# Fitting a two-helix minibinder to a Maritimibacter protease

A tryptophan on a strand of this Maritimibacter protease marks the binding site, together with a second tryptophan, a histidine and a short helical stretch. A 65-residue minibinder lies against this surface with two helices.

Target sequence, possibly a single domain of the protein: MSDLNGKKIAILATHGFEQSELEVPLDKLKKAGAEVHVIAPEGGEINGWDESDWGRPVKVDLALGDAKAADYDALVLPGGQINPDLLRVNTEALAFVRAAFAGGKTIAAVCHAPWLLVETGIAKGRHMTSYPSVKTDVQNAGGLWEDSAVVTDNGIITSRNPGDLDAFCDKIVEEVNEGTHHRQAA

Starting binder: DAAEDARYAQSEKTYVDSLGLYYSYRAAGDEKTVRQARSLIRWLEERMRAYLRRKGLPDDNFVNV

Co-folded model of the target and the binder:
Amino acid sequence: MSDLNGKKIAILATHGFEQSELEVPLDKLKKAGAEVHVIAPEGGEINGWDESDWGRPVKVDLALGDAKAADYDALVLPGGQINPDLLRVNTEALAFVRAAFAGGKTIAAVCHAPWLLVETGIAKGRHMTSYPSVKTDVQNAGGLWEDSAVVTDNGIITSRNPGDLDAFCDKIVEEVNEGTHHRQAA
Amino acid sequence: DAAEDARYAQSEKTYVDSLGLYYSYRAAGDEKTVRQARSLIRWLEERMRAYLRRKGLPDDNFVNV
Repeated sequence: MSDLNGKKIAILATHGFEQSELEVPLDKLKKAGAEVHVIAPEGGEINGWDESDWGRPVKVDLALGDAKAADYDALVLPGGQINPDLLRVNTEALAFVRAAFAGGKTIAAVCHAPWLLVETGIAKGRHMTSYPSVKTDVQNAGGLWEDSAVVTDNGIITSRNPGDLDAFCDKIVEEVNEGTHHRQAA
Repeated sequence: DAAEDARYAQSEKTYVDSLGLYYSYRAAGDEKTVRQARSLIRWLEERMRAYLRRKGLPDDNFVNV
């Protein structure tokens, strides 16, 4: 049951995240045995968005300026609209994503969060999905967009909306666990 | 303290960035996202005013959207 024992996972978000897209991965990945940290540019707490109004605050475990991507086995990027729209102009957030990618970490992005994959250039040549309104941005960045619940390409996991979260989280568990086993082959 | 001051500085950056998004969404006619941005801006202003009052600093330099 604890497939992720000994693994550390970063959830990077700021204000305006879609409530379920942060909380569902947080809960499921912790239940799978991972140590999960919520990382945000400003420490303290961040406020989510739930349909037509503010959701609930989530405590920040570590301010972004104090976090190192190398300390984590995976990076999870929840959506919402304002959350990734703020993060994609935040130089430190983009550097964290790039460092996770360069380190060979699993990176999972849902909803509008694939904007961060566009902004960092990770999307180029990559099979992926996103919230539908991000499709053209993905394609303009050189991504190969498809309408699927979860798309995986070399440890980069993408999904479309809260309805995909079960498949999204299952794939994160699979990729993090398998990534440890795949590093032997040459 | 230094941790509190750093959090305020980051909140100030988020506030400025959120104002930019607010005006951009407003220009695009995206009323749903305008409401979300306004709510975030107001929430940040409350937190920033509380910090400024605790430090005895002026708290009247906000745009008030």

All structures and outcomes here are computed predictions about the interface, not measurements. Each round mutates the best design so far and is compared with it.

## Round 1: L21->F

Problem: L21, on the binder's first helix, rests against target D85 and L86. What does phenylalanine do here?

Solution: The variant ranks worse and is dropped. F21 keeps those partners and reaches target V89, so the contacts alone do not explain the loss.

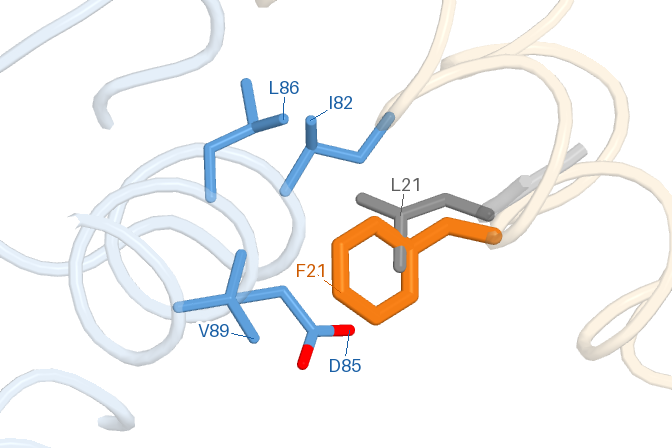
L21->F beside target D85, L86 and V89, with the old side chain gray, the new one orange and target residues blue. In every panel, a dashed line is a polar contact in that particular model; only those that persist from model to model count as bonds in the text.

## Round 2: Q10->S/D30->S/Q36->G/W43->N

Problem: Q10, on the first helix, meets target P41 and E42, and loop residue D30 grazes target Q81. On the second helix, Q36 touches target W49 and I82, and W43 touches target H15 and N47. How do smaller residues fare?

Solution: Predicted affinity is lower, so the starting design stays. S10 hydrogen-bonds to the target's P41 backbone, but S30, G36 and N43 hardly reach the protease. Lost packing probably contributes, though no mutation is isolated.

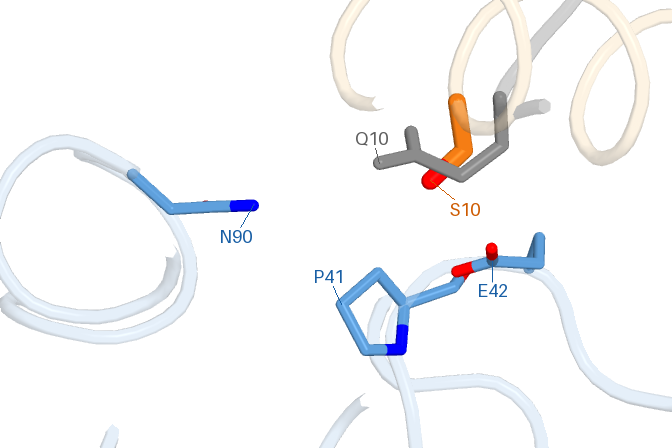
Q10->S with target P41, E42 and N90.

## Round 3: Q10->F/L21->H

Problem: Q10 lies against target P41 and E42, and L21 against target D85 and L86. What follows from putting rings at both positions?

Solution: The pair scores far below the starting design and is discarded. The model cannot place this binder reliably, so there are no contacts to explain the result.

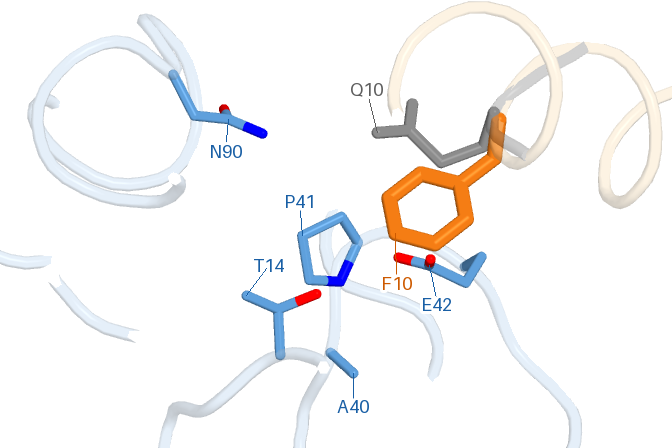
Q10->F, overlaid on the earlier design's pose, near target P41, E42 and N90.

## Round 4: L40->F

Problem: L40, on the second helix, touches target H15 and W54. How does an aromatic side chain compare?

Solution: It is predicted to be harmful here and is not kept. F40 adds target I82 and L86, while binder W43 takes over from binder S39 against target W54. These shifts offer no clear reason for the decline.

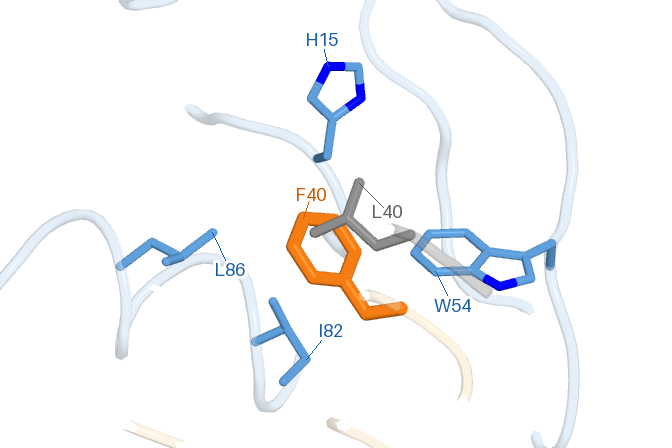
L40->F among target H15, W54, I82 and L86.

## Round 5: R7->P/Q36->Y/S39->F/L40->S

Problem: R7, on the first helix, touches target G43. Q36 meets target W49 and I82, while S39 and L40 both lie against target W54. What is the combined effect?

Solution: The variant ranks far worse and is set aside. Its position on the target is uncertain, so any cause is conjecture: proline can disrupt a helix, and serine removes the hydrophobic bulk of L40.

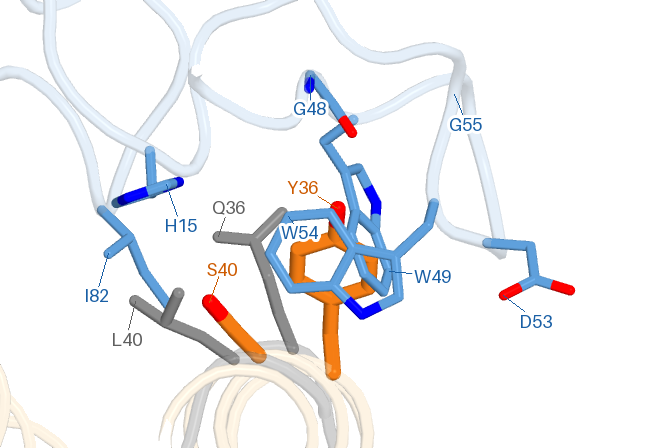
Q36->Y and L40->S, overlaid on the earlier design's pose, near target H15, W49, W54 and I82.

## Round 6: T33->V

Problem: T33, on the second helix, hydrogen-bonds to target Q81 and touches target I82. Does its hydroxyl matter?

Solution: The mutation is predicted to be harmless, but with no gain, T33 stays. V33 still touches target Q81, and binder Y25 now hydrogen-bonds to that glutamine, perhaps compensating.

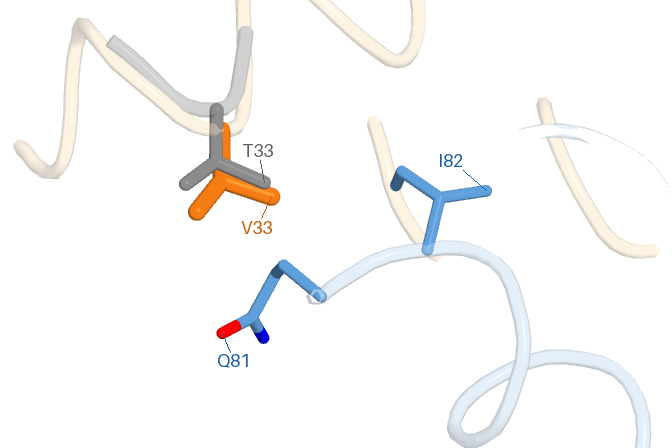
T33->V beside target Q81 and I82.

## Round 7: Q10->D

Problem: Q10 spans P41 and E42 in a target loop. How does a shorter, acidic residue perform?

Solution: It scores below the starting design, so glutamine stays. D10 still meets target E42 but loses P41 with nothing in exchange, suggesting that its reach is too short.

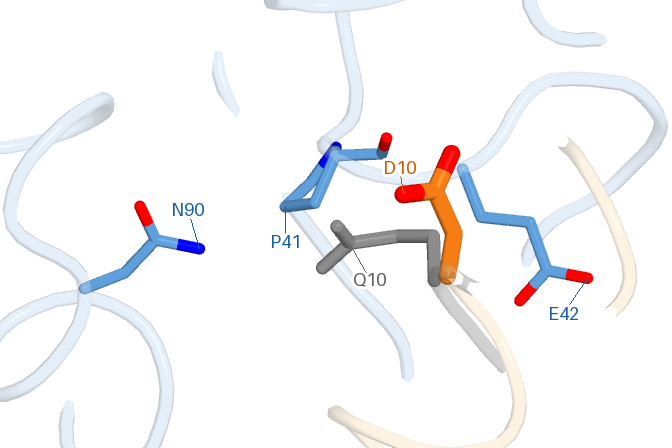
Q10->D near target P41, E42 and N90.

## Round 8: L21->V/W43->I

Problem: L21 covers target D85 and L86, and W43 covers target H15 and N47. What happens with smaller, branched hydrophobic residues?

Solution: Predicted affinity is far lower, and the pair is rejected. Both new side chains only brush the target, although binder R47 gains a hydrogen bond to target N47. One or both positions probably need more reach.

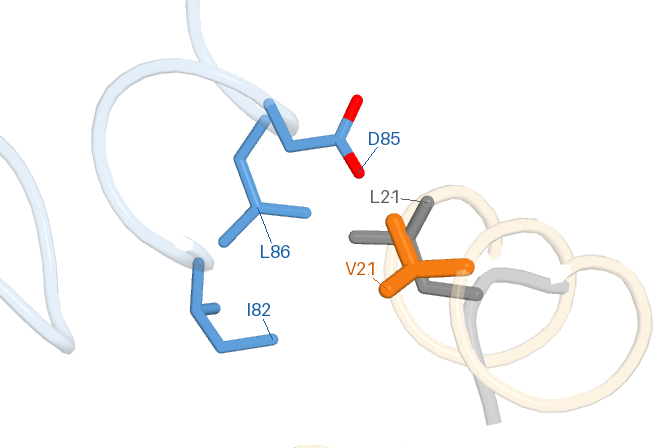
L21->V with target I82, D85 and L86.

## Round 9: T14->L/A37->Y

Problem: T14, on the first helix, hydrogen-bonds to target E42. A37, on the second, scarcely reaches target I82. What do larger side chains bring?

Solution: The pair ranks better and becomes the best design so far. L14 meets target H15 and L86, and binder D17 now touches target V89. Y37 lies against target I82 and L86 and hydrogen-bonds to target D85. Tyrosine's ring and hydroxyl plausibly suit this partly hydrophobic, partly acidic patch, but neither mutation is tested alone.

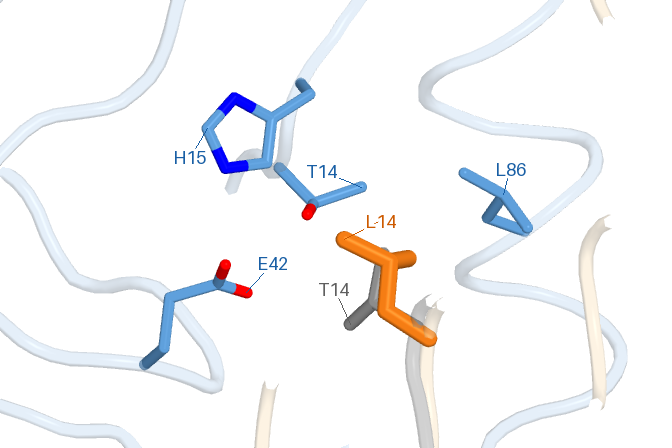
T14->L among target T14, H15, E42 and L86.

## Round 10: Q10->E/S11->A

Problem: Q10 touches target P41 and E42, and its neighbor S11 grazes that same glutamate. How does this pair of mutations rank?

Solution: It ranks about the same and is not adopted. A11 has no lasting contact, while E10 keeps target E42 and hydrogen-bonds to the target's G43 backbone. Glutamate's extra length may allow a trade that aspartate cannot make.

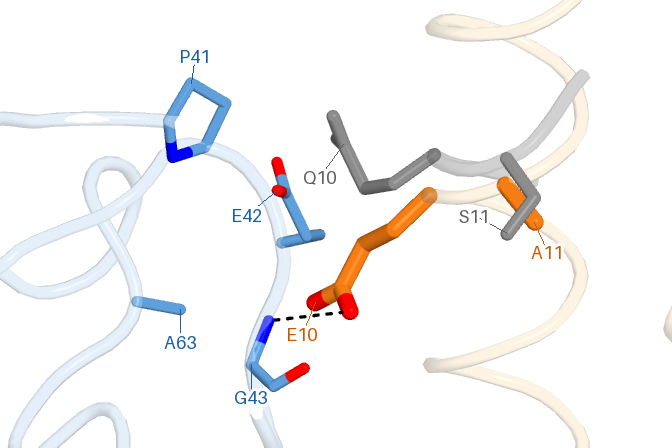
Q10->E and S11->A near target P41, E42 and G43.

## Round 11: Q36->M

Problem: Q36 sits against target W49 and I82. What does methionine change?

Solution: Predicted affinity is higher, and M36 is carried forward. Its partners are unchanged, so the likely benefit is a flexible, nonpolar side chain against two hydrophobic residues.

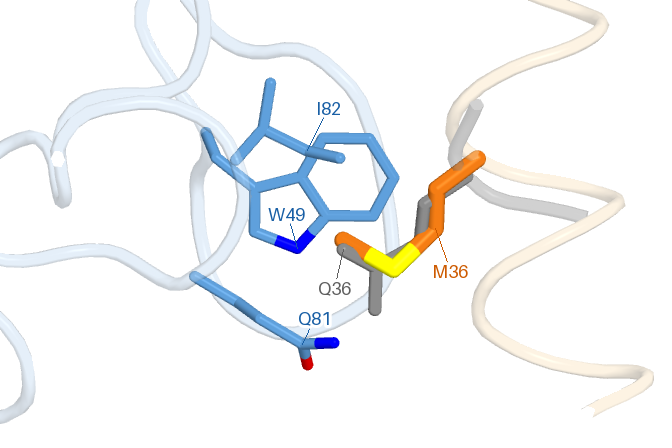
Q36->M beside target W49, Q81 and I82.

## Round 12: S11->N/D17->V/Y25->N/M36->L

Problem: Along the first helix, S11 now hydrogen-bonds to target E42, D17 touches target V89, and Y25 hydrogen-bonds to target D85. M36 meets target W49 and I82. How does replacing all four turn out?

Solution: The set is predicted to be very harmful and is dropped. L36 keeps its partners and adds target Q81, but N11 and N25 lose theirs, and V17 makes only glancing contact. Binder L21 also loses target D85 and L86, suggesting a loosened first helix.

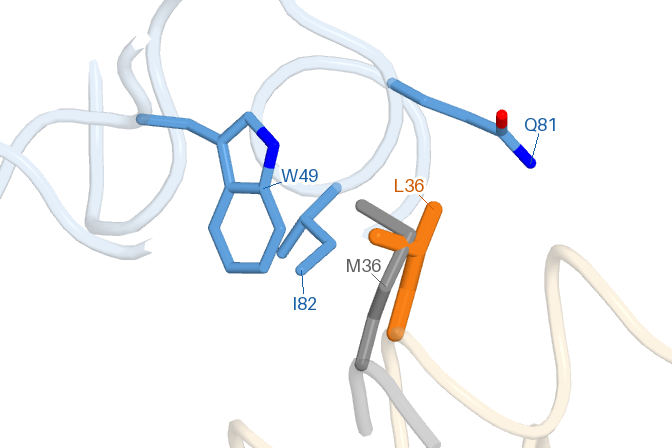
M36->L with target W49, Q81 and I82.

## Round 13: L14->D/L21->F/M36->Q/L40->F

Problem: L14 touches target L86, and L21 touches target D85 and L86. M36 meets target W49 and I82, and L40 meets target H15 and W54. What does this combination do?

Solution: It scores above the best design so far, and all four mutations are carried forward. D14 and Q36 keep their predecessors' partners, F21 meets target D85 and V89, and F40 spans target H15, W54, I82 and L86. Binder Y25 gains a hydrogen bond to target Q81 as binder T33 loses its own.

Earlier, each phenylalanine ranks worse alone, and methionine outranks glutamine at position 36. The changed surroundings, including binder D14 and Y37, may account for the difference, but no single mutation can be credited.

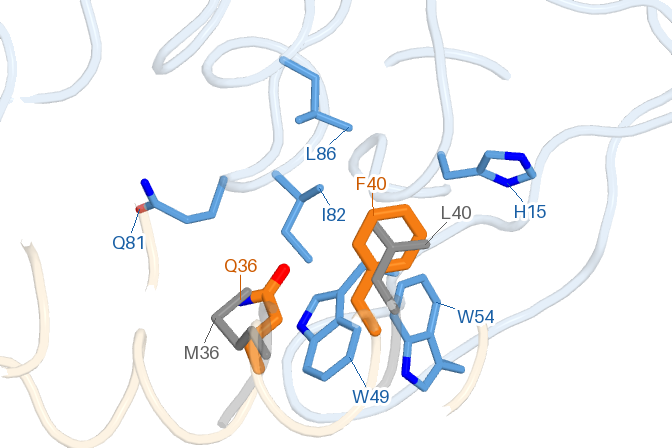
L40->F and M36->Q among target H15, W49, W54, I82 and L86.

## Round 14: Q10->R/D17->V/Y25->Q/R47->K

Problem: Q10 meets target P41 and E42, D17 meets target V89, and Y25 hydrogen-bonds to target Q81 and D85. R47, on the second helix, now forms a salt bridge with target E42. How do the replacements fare?

Solution: The variant ranks far worse and is discarded. V17 touches target L86 and V89, but R10 keeps only target P41, and Q25 and K47 disengage. Losing the tyrosine's hydrogen bonds is a plausible cause, though D17->V is also shared with round 12.

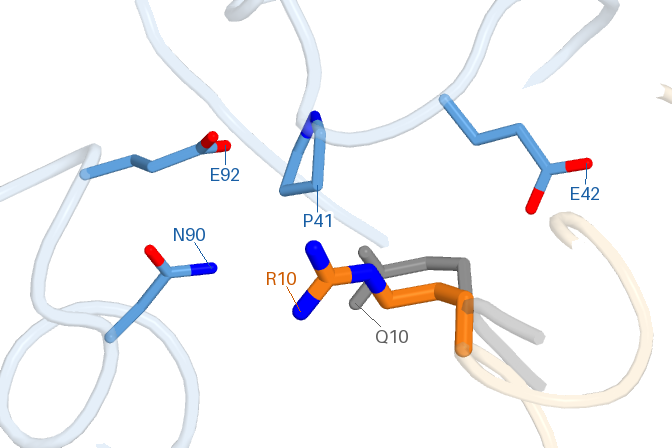
Q10->R near target P41, E42, N90 and E92.

## Round 15: R47->K

Problem: R47 pairs with target E42. What does lysine do as the only mutation?

Solution: Predicted affinity is essentially unchanged, and arginine stays. K47 keeps the salt bridge here, suggesting that either positive residue can serve and that this mutation alone does not explain round 14.

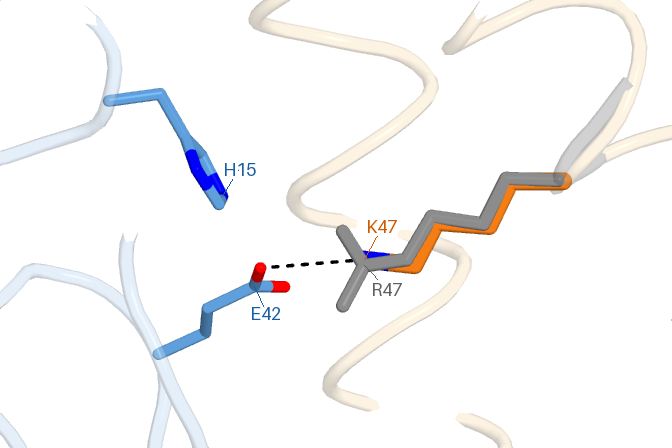
R47->K with target H15 and E42.

## Round 16: D17->E/Y37->W/S39->K/R47->I

Problem: D17 touches target V89, and R47 pairs with target E42. Y37 meets target I82 and hydrogen-bonds to target D85, while S39 hydrogen-bonds to target W54. What is the net effect?

Solution: The set scores below the best design so far and is not kept. E17 retains target V89, W37 adds target L86, and K39 touches target W49 and forms a salt bridge with target D53. However, both hydrogen bonds and the bridge to target E42 disappear, which may outweigh the additions.

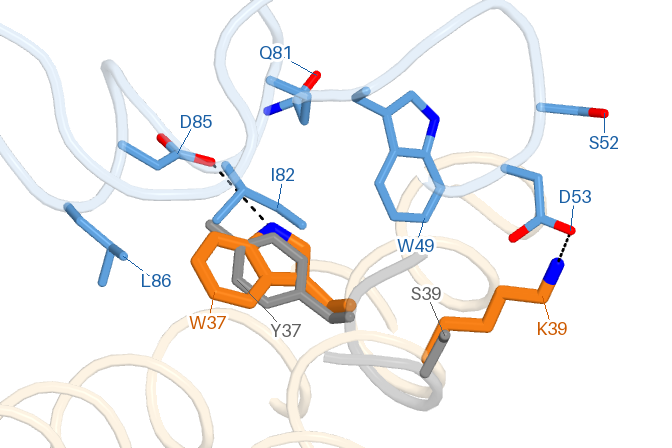
Y37->W and S39->K near target W49, D53, I82, D85 and L86.

## Round 17: F40->W

Problem: F40 contacts target H15, W54, I82 and L86. How does a larger ring system compare?

Solution: The two rank about equally, so F40 remains. W40 meets the same residues, suggesting that there is room for it but little more to gain.

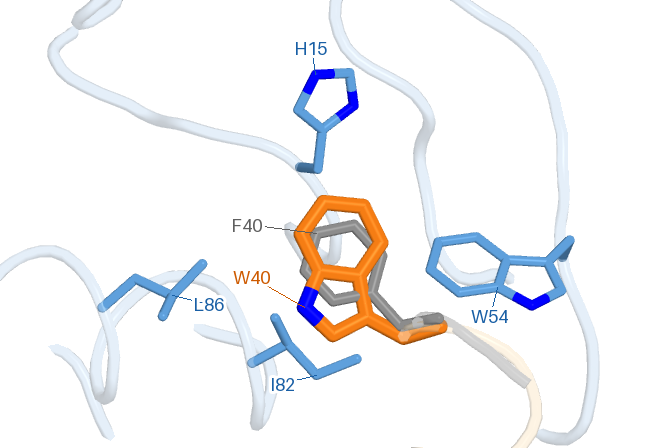
F40->W among target H15, W54, I82 and L86.

## The resulting design

The overall best comes from round 13 and carries T14->D/L21->F/A37->Y/L40->F relative to the start. It ranks far better than the starting binder, and its interface is predicted with confidence.

Final binder: DAAEDARYAQSEKDYVDSLGFYYSYRAAGDEKTVRQYRSFIRWLEERMRAYLRRKGLPDDNFVNV

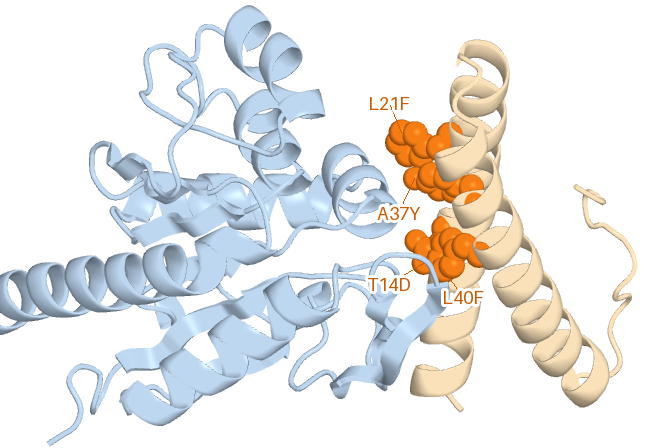
The whole final complex, with the target pale blue, the binder pale orange and side chains that differ from the start as orange spheres.

## What this target wants

The predictions favor broad coverage of the target's hydrophobic residues. Binder position 40 takes phenylalanine or tryptophan across target H15, W54, I82 and L86, while binder F21 reaches target D85 and V89. Both phenylalanines are favored only in combination, in a binder that also has D14 and Y37. Position 36 suits a long side chain against target W49 and I82: methionine ranks better in the direct comparison, although the best design has glutamine.

Among polar contacts, the predictions favor binder tyrosines at 25 and 37, both hydrogen-bonding to target D85, and arginine or lysine at 47 opposite target E42. Binder position 33 tolerates threonine or valine.

They disfavor aspartate at binder position 10, as well as combinations that shrink binder L21, Y25 or W43, although those losses are never isolated. Extra contacts alone do not ensure a higher predicted affinity, so each side chain is best judged alongside its neighbors.